The target was a lysozyme from Lachnospiraceae.

Target sequence: MIDVRRAVIKLDGFAEDDAEDIRRCLMTLYSVRVGEQPLDRDFGIDNSFLDRPVNIAKNLFALEVIEKTKKYEKRAEVDKVEYEFQKTGQMIPIIYLKKRGDEA

Starting nanobody, numbered sequentially along the chain: QVQLVESGGGLVQAGGSLRLSCAASGNIGKNNVRGWYRQTPGSQRELVATILPLANGKAGNTNYVDSVKGRFTISGDNAKNTVYLQMSSLKPEDTAVYYCNLMFIDSDTGRILEYWGQGTQVTVSS

All structures and effects described here were computed by a predictive model, not measured, and real binding may differ.

Round 1 applied V33M+E114D to the starting nanobody, which served as the first template. V33, in CDR1, lay against the target's N59, L60 and L63, while E114, in CDR3, formed a salt bridge with the target's R52. The pair was predicted to weaken binding greatly, and the model could not place the variant reliably. Methionine may have crowded a snug site, or the shorter aspartate may have fallen short of the arginine.

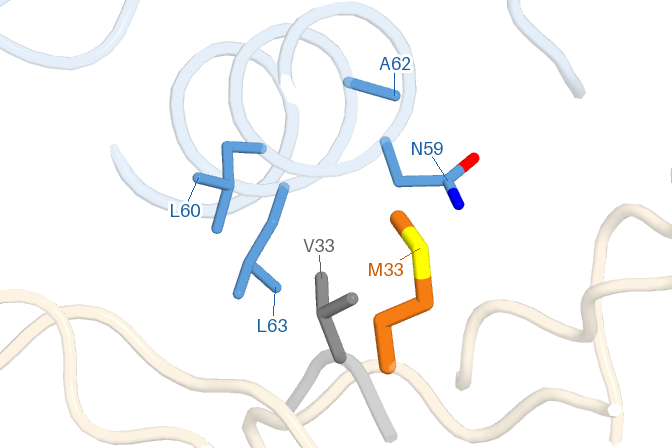
V33M beside target residues N59, L60, A62 and L63, with the old side chain in gray, the new one in orange and the target's residues in blue. Throughout, dashed lines are the polar contacts of just the one model drawn; the text counts only contacts that most of the models share.

Round 2 tried G110L+I112R in CDR3. G110 only grazed the target's D46 and E64, and I112 rested on its F49 and L60. Binding was predicted to strengthen, and this variant became the template. L110 now leaned on the target's D42 and K71, while R112 formed salt bridges with D46 and E64, despite lying near the positive K68. Added contact surface and a charge suited to the acidic patch could both have helped.

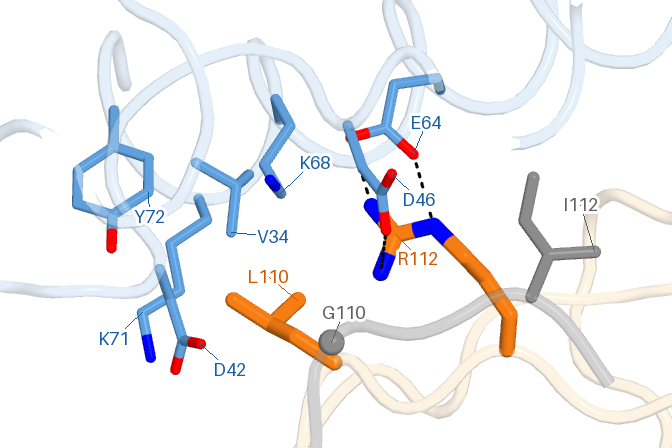
G110L+I112R with target residues D42, D46, E64, K68 and K71.

In round 3, L52F+L54F put two aromatic rings into CDR2. L52 had touched the target's N59 and A62, whereas L54 merely brushed its D79. The prediction was for weaker binding. F52 reached further, to the target's L63 and I66, but F54 found no stable partner. Meanwhile, the nanobody's V33 lost the target's I56 and L60, and its Y37 lost I56, suggesting that extra bulk disturbed the neighboring fit.

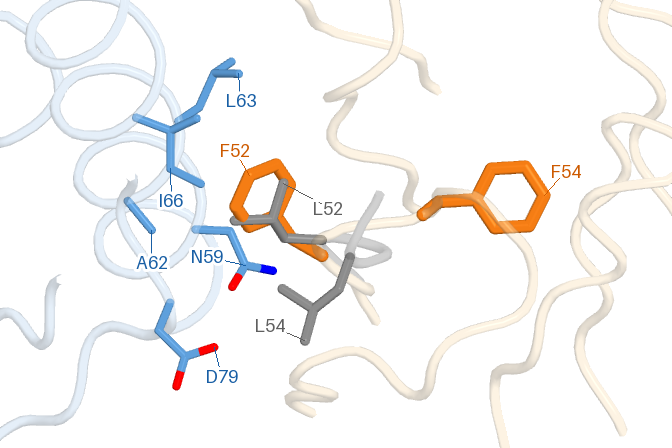
L52F+L54F with target residues N59, A62, L63, I66 and D79.

Round 4 made the single change L52V, shortening the side chain that met the target's N59 and A62. This was predicted to weaken binding sharply, and no dependable binding arrangement emerged. Valine is hydrophobic too, but it branches closer to the backbone, so leucine's length and shape probably mattered.

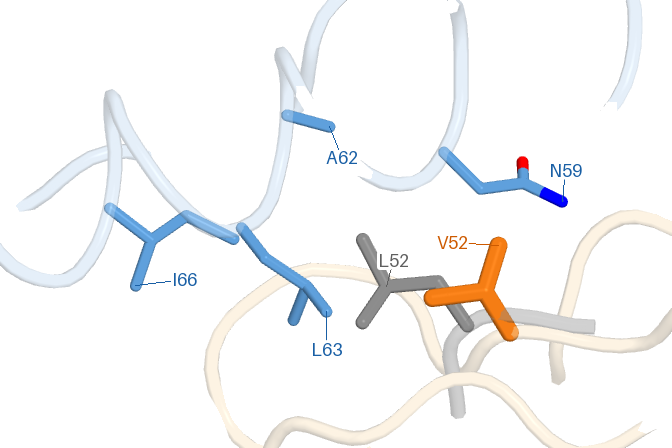
L52V with target residues N59, A62, L63 and I66.

Round 5 combined M103F+L110R in CDR3. M103 sat against the target's I56 and L60, and L110 against its D42 and K71. Predicted binding stayed about the same, and the template was kept. F103 touched the target's L60 and L63, while R110 made a salt bridge with D42 but came near the positive K71. The nanobody's V33 and Y37 also lost the target's I56, so gains and losses may have canceled.

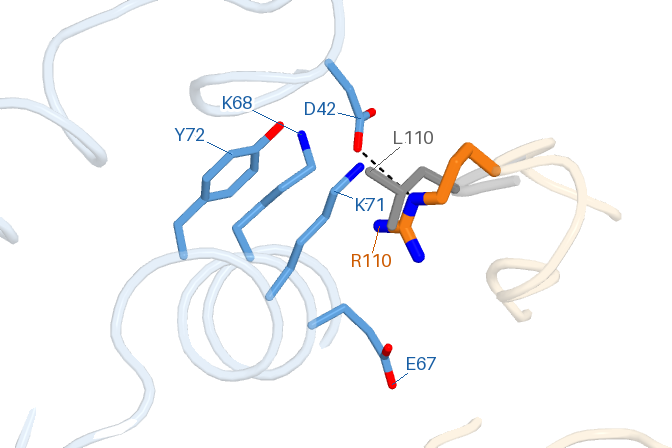
L110R with target residues D42, E67, K68, K71 and Y72.

T50R+L52F followed in round 6. T50, in CDR2, touched the target's I56 and hydrogen-bonded to its N59, and L52 contacted N59 and A62. The model predicted a severe weakening of binding. The nanobody shifted on the target, with R50 forming a salt bridge to the target's E67 and F52 only skimming its L60. Contacts from the nanobody's V33 and Y37 were lost as well. The larger side chains probably could not fit the original arrangement, and a new salt bridge did not compensate.

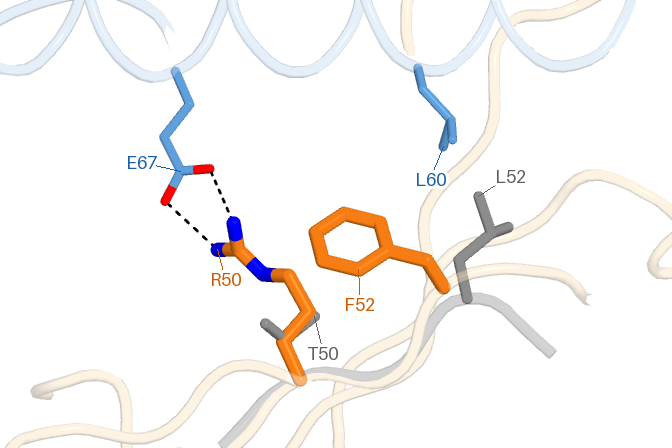
T50R+L52F with target residues L60 and E67, the old binder overlaid on the new pose.

Round 7 tested V33M+I105L. In the template, V33 was nestled among the target's I56, N59, L60 and L63, and I105, in CDR3, lay along its L63, E64 and E67. Together they were predicted to weaken binding greatly. M33 kept only the target's N59 and L60, L105 lost L63, and the nanobody's T50 and Y64 also gave up contacts. Since V33M had now appeared in both this round and round 1, methionine's length was a plausible cause, though it was never tested alone.

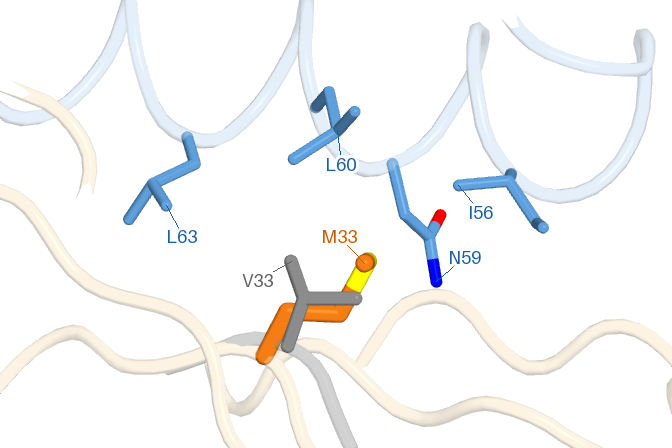
V33M with target residues I56, N59, L60 and L63.

Round 8 introduced polar side chains with L52T+I105N. L52 had met the target's N59 and A62, and I105 its L63, E64 and E67. Much weaker binding was predicted, with no trustworthy placement of the nanobody. Both changes reduced hydrophobic surface facing the target's helix, and threonine resembles the valine of round 4 in shape, so either may have contributed.

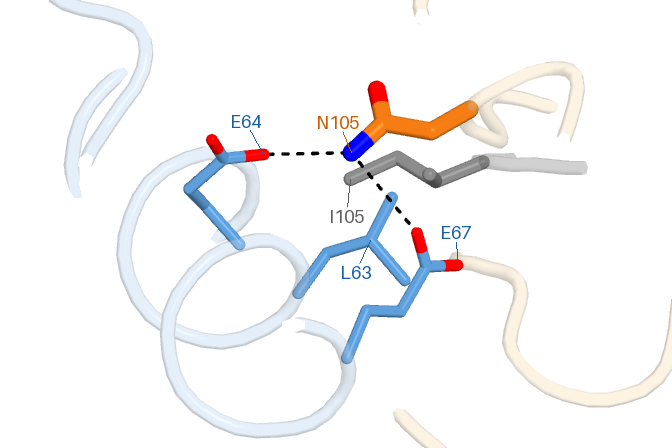
I105N with target residues L63, E64 and E67.

In round 9, K30R+R112I altered CDR1 and restored the original residue at position 112. K30 had only a faint contact with the target's A104, while R112 held salt bridges to its D46 and E64. This combination was predicted to weaken binding. R30 gained a salt bridge to the target's E103, but I112 scarcely reached L60, and the nanobody's V33 and Y37 lost the target's I56. Together with round 2, this suggested that arginine was useful at 112, although a second change was present both times.

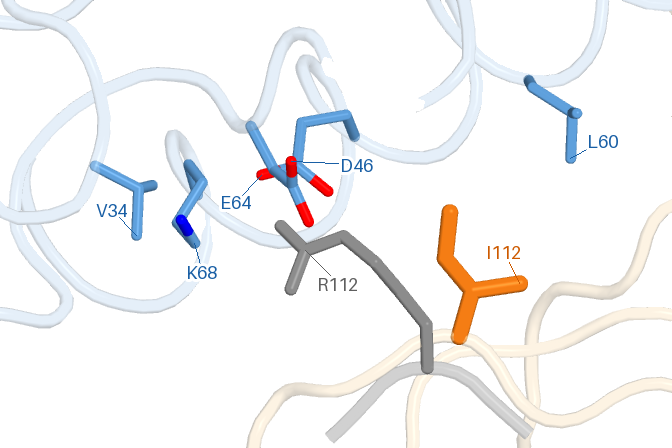
R112I with target residues V34, D46, L60, E64 and K68.

Round 10 tried I105P alone, at the residue lying along the target's L63, E64 and E67. Predicted binding weakened drastically, and the model settled on no credible complex. Proline has less reach, lacks a backbone amide hydrogen and restricts the chain, so it may have both removed contact and distorted CDR3.

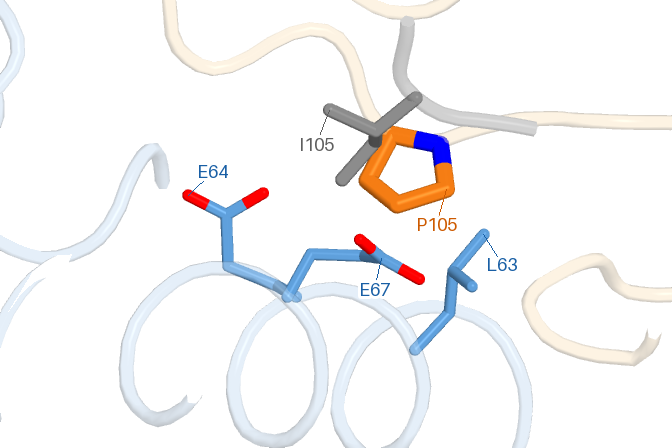
I105P with target residues L63, E64 and E67, the variant overlaid on the earlier design's pose.

Round 11 paired N31E+L54G. N31, in CDR1, touched the target's I66 and hydrogen-bonded to its E67, while L54 lay at the fringe near its D79. The changes were predicted to weaken binding greatly, leaving the nanobody's position uncertain. A glutamate facing the target's E67 would replace a hydrogen bond with charge repulsion, although glycine might also have loosened CDR2.

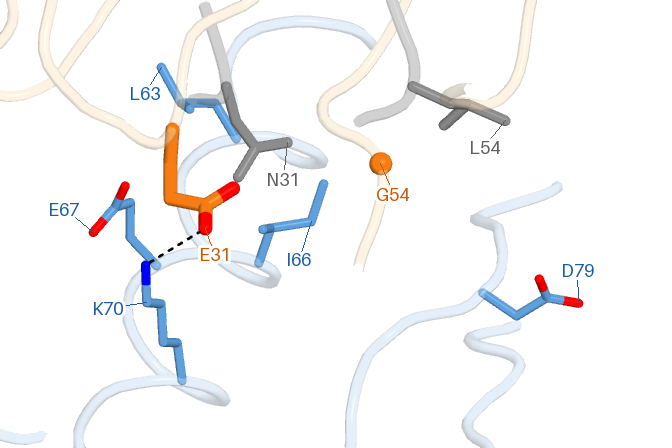
N31E+L54G with target residues L63, I66, E67, K70 and D79.

For round 12 the changes were P53G+I105L. P53, in CDR2, had no persistent contact with the target, and I105 lay against its L63, E64 and E67. The model predicted stronger binding, and both changes were carried into a new template. G53 remained out of contact, L105 kept the same partners as isoleucine, and a few hydrophobic contacts elsewhere were lost, so the contacts did not explain the gain. Glycine may have let CDR2 relax, or leucine may have fitted better. Leucine was evidently acceptable here, which cast more suspicion on V33M in round 7.

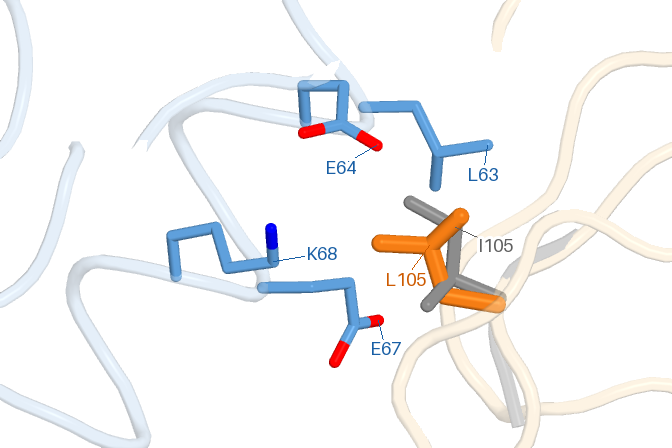
I105L with target residues L63, E64, E67 and K68.

Round 13 made T50K+F104G. T50 touched the target's I56 and hydrogen-bonded to its N59, while F104, in CDR3, had only marginal contact with its L63. Binding was predicted to weaken steeply, and no reliable complex was obtained. Like arginine in round 6, lysine may have been too long and charged for position 50. Removing the ring at 104 could also have cost CDR3 internal support.

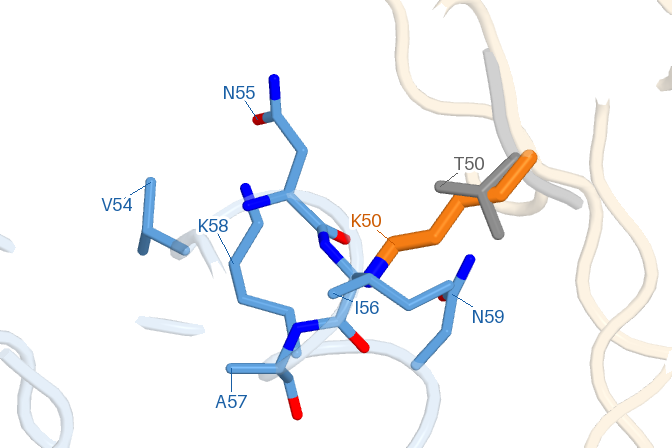
T50K with target residues N55, I56, K58 and N59, the variant overlaid on the earlier design's pose.

Round 14 tested V33T, giving a similarly shaped but polar side chain to the position facing the target's N59, L60 and L63. It left predicted binding essentially unchanged and was not kept. T33 retained the target's N59 and L63 and hydrogen-bonded to N59, while the nanobody's T50 lost its own hydrogen bond to that residue. One bond seemed to replace another. Set beside the methionine variants, this suggested that compact size mattered more at 33 than strict hydrophobicity.

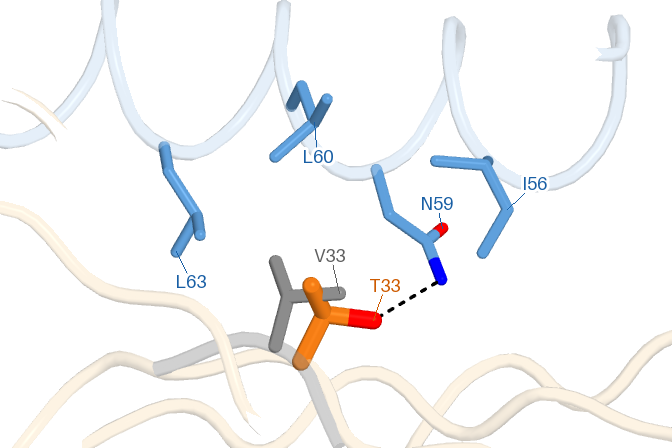
V33T with target residues I56, N59, L60 and L63.

L105F+E114V came in round 15. L105 contacted the target's L63, E64 and E67, and E114 was paired with its R52. A large weakening of binding was predicted. F105 kept the same partners, but V114 made no lasting contact, and the nanobody's R112 lost a hydrogen bond to the target's S48. The missing salt bridge was the most visible explanation, though strain from the ring could not be excluded.

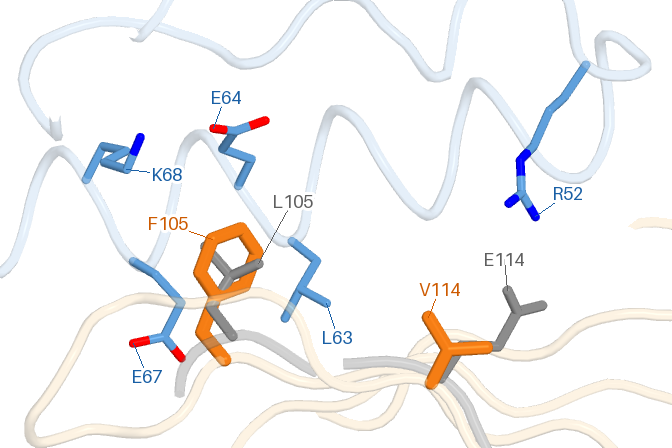
L105F+E114V with target residues R52, L63, E64, E67 and K68.

Round 16 tried K58R+D108W. The nanobody's K58, in CDR2, had no consistent partner in this template, and D108, in CDR3, lightly brushed the target's D42 and K71. Binding was predicted to be much as before, so the template stood. R58 formed a salt bridge with the target's D79 and a hydrogen bond to its backbone, while W108 did not engage. Bonds at an exposed edge compete with water, which may be why they brought no net benefit.

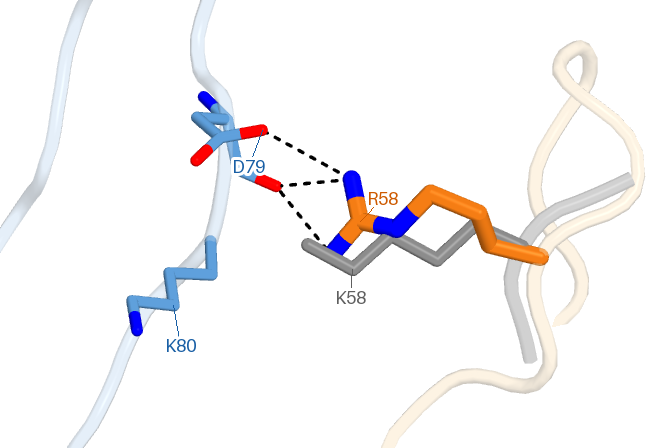
K58R with target residues D79 and K80.

In round 17, I51T changed a CDR2 residue that was only just in contact with the target's N59. It was predicted to strengthen binding, and the variant became the template. T51 was no more engaged than isoleucine had been. The neighboring T50 gained contact with the target's N55, while the nanobody's Y64 lost a backbone hydrogen bond to that residue and M103 lost the target's I56. The benefit was probably indirect, perhaps a small adjustment of CDR2.

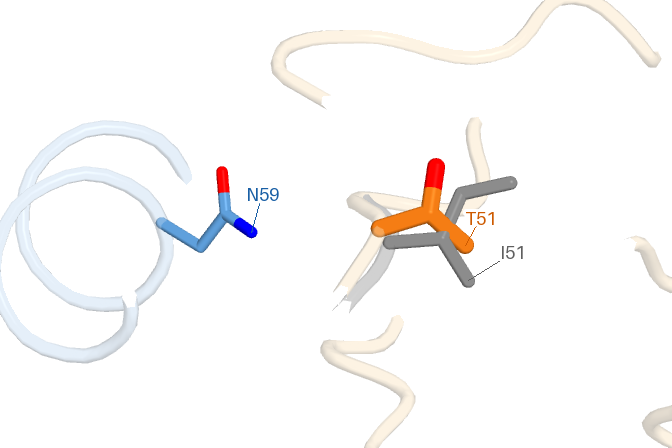
I51T with target residue N59.

Round 18 made L105R, placing a charge where leucine lay along the target's L63, E64 and E67. The model predicted that this would weaken binding. R105 formed a salt bridge with the target's E64 and still touched E67, but it lost L63 and came close to the positive K68. Despite the acidic neighbors, hydrophobic contact with L63 appeared to be worth more.

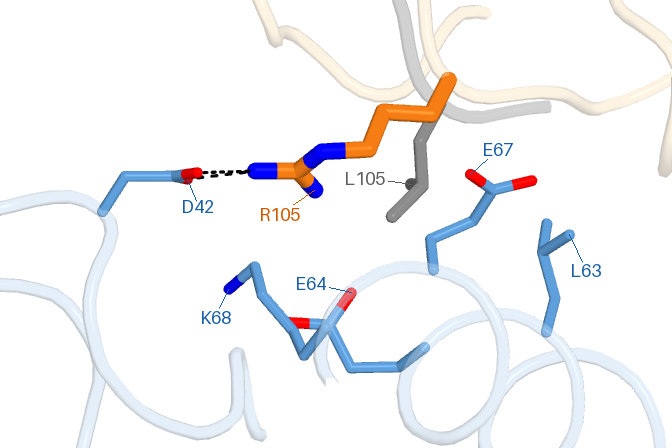
L105R with target residues D42, L63, E64, E67 and K68.

Round 19 revisited L52V on the newer template, where L52 contacted only the target's N59. Again binding was predicted to weaken, though less severely than in round 4. V52 still met N59, and the nanobody's L54 and N56 gained contacts with the target's I66 and V78, respectively. These contacts did not explain the loss, but leucine may have supported the shape of CDR2 better.

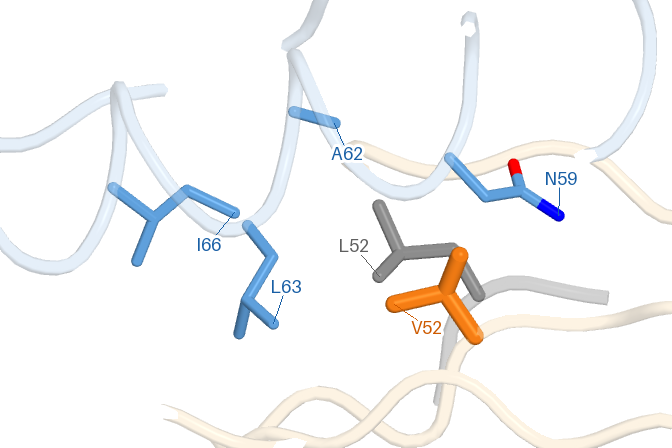
L52V with target residues N59, A62, L63 and I66.

The best design was the template from round 17, carrying I51T+P53G+I105L+G110L+I112R. It was predicted to bind far more strongly than the starting nanobody, and its interface was modelled with confidence.

Final sequence: QVQLVESGGGLVQAGGSLRLSCAASGNIGKNNVRGWYRQTPGSQRELVATTLGLANGKAGNTNYVDSVKGRFTISGDNAKNTVYLQMSSLKPEDTAVYYCNLMFLDSDTLRRLEYWGQGTQVTVSS

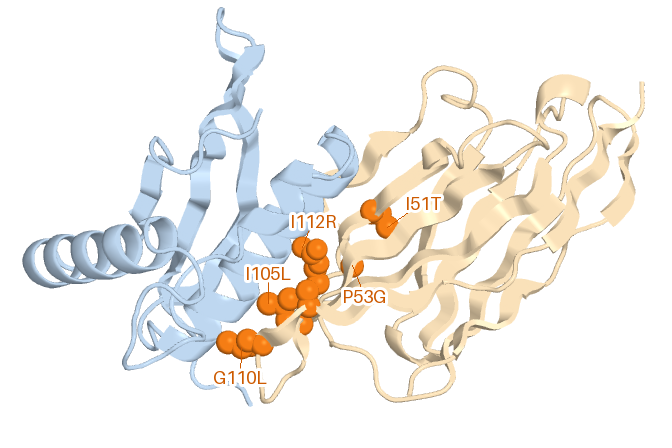
The whole final complex, with the target in pale blue, the nanobody in pale orange and the side chains that differ from the start as orange spheres.

The predictions favored a binder fitted closely to the target's helical surface around N55, I56, N59, L60 and L63. On the nanobody, that meant a compact valine or threonine at 33, a threonine at 50 to hydrogen-bond with the target's N59, and leucine at 52. Leucine or isoleucine at 105 covered the target's L63, and methionine at 103 met its L60. Framework residues Y37, L47, N61 and N63 completed this surface, though they were never varied. Threonine at 51 and, alongside I105L, glycine at 53 were favored with little or no direct contact.

Around that center, the favored designs kept the nanobody's N31 hydrogen-bonded to the target's E67 and its E114 paired with the target's R52. They also carried leucine at 110 and arginine at 112. In the final model, L110 lay against the target's K68 and K71, while R112 touched its L60 and hydrogen-bonded to its S48 in place of the earlier salt bridges.

The predictions went against valine at 52 and proline or arginine at 105. With less certainty, because the changes came in pairs, they also disfavored long side chains at 33 and 50, phenylalanine or threonine at 52, asparagine or phenylalanine at 105, an acid at 31, and replacing E114. New salt bridges alone were a poor guide to predicted binding, especially when they came at the cost of the close hydrophobic fit.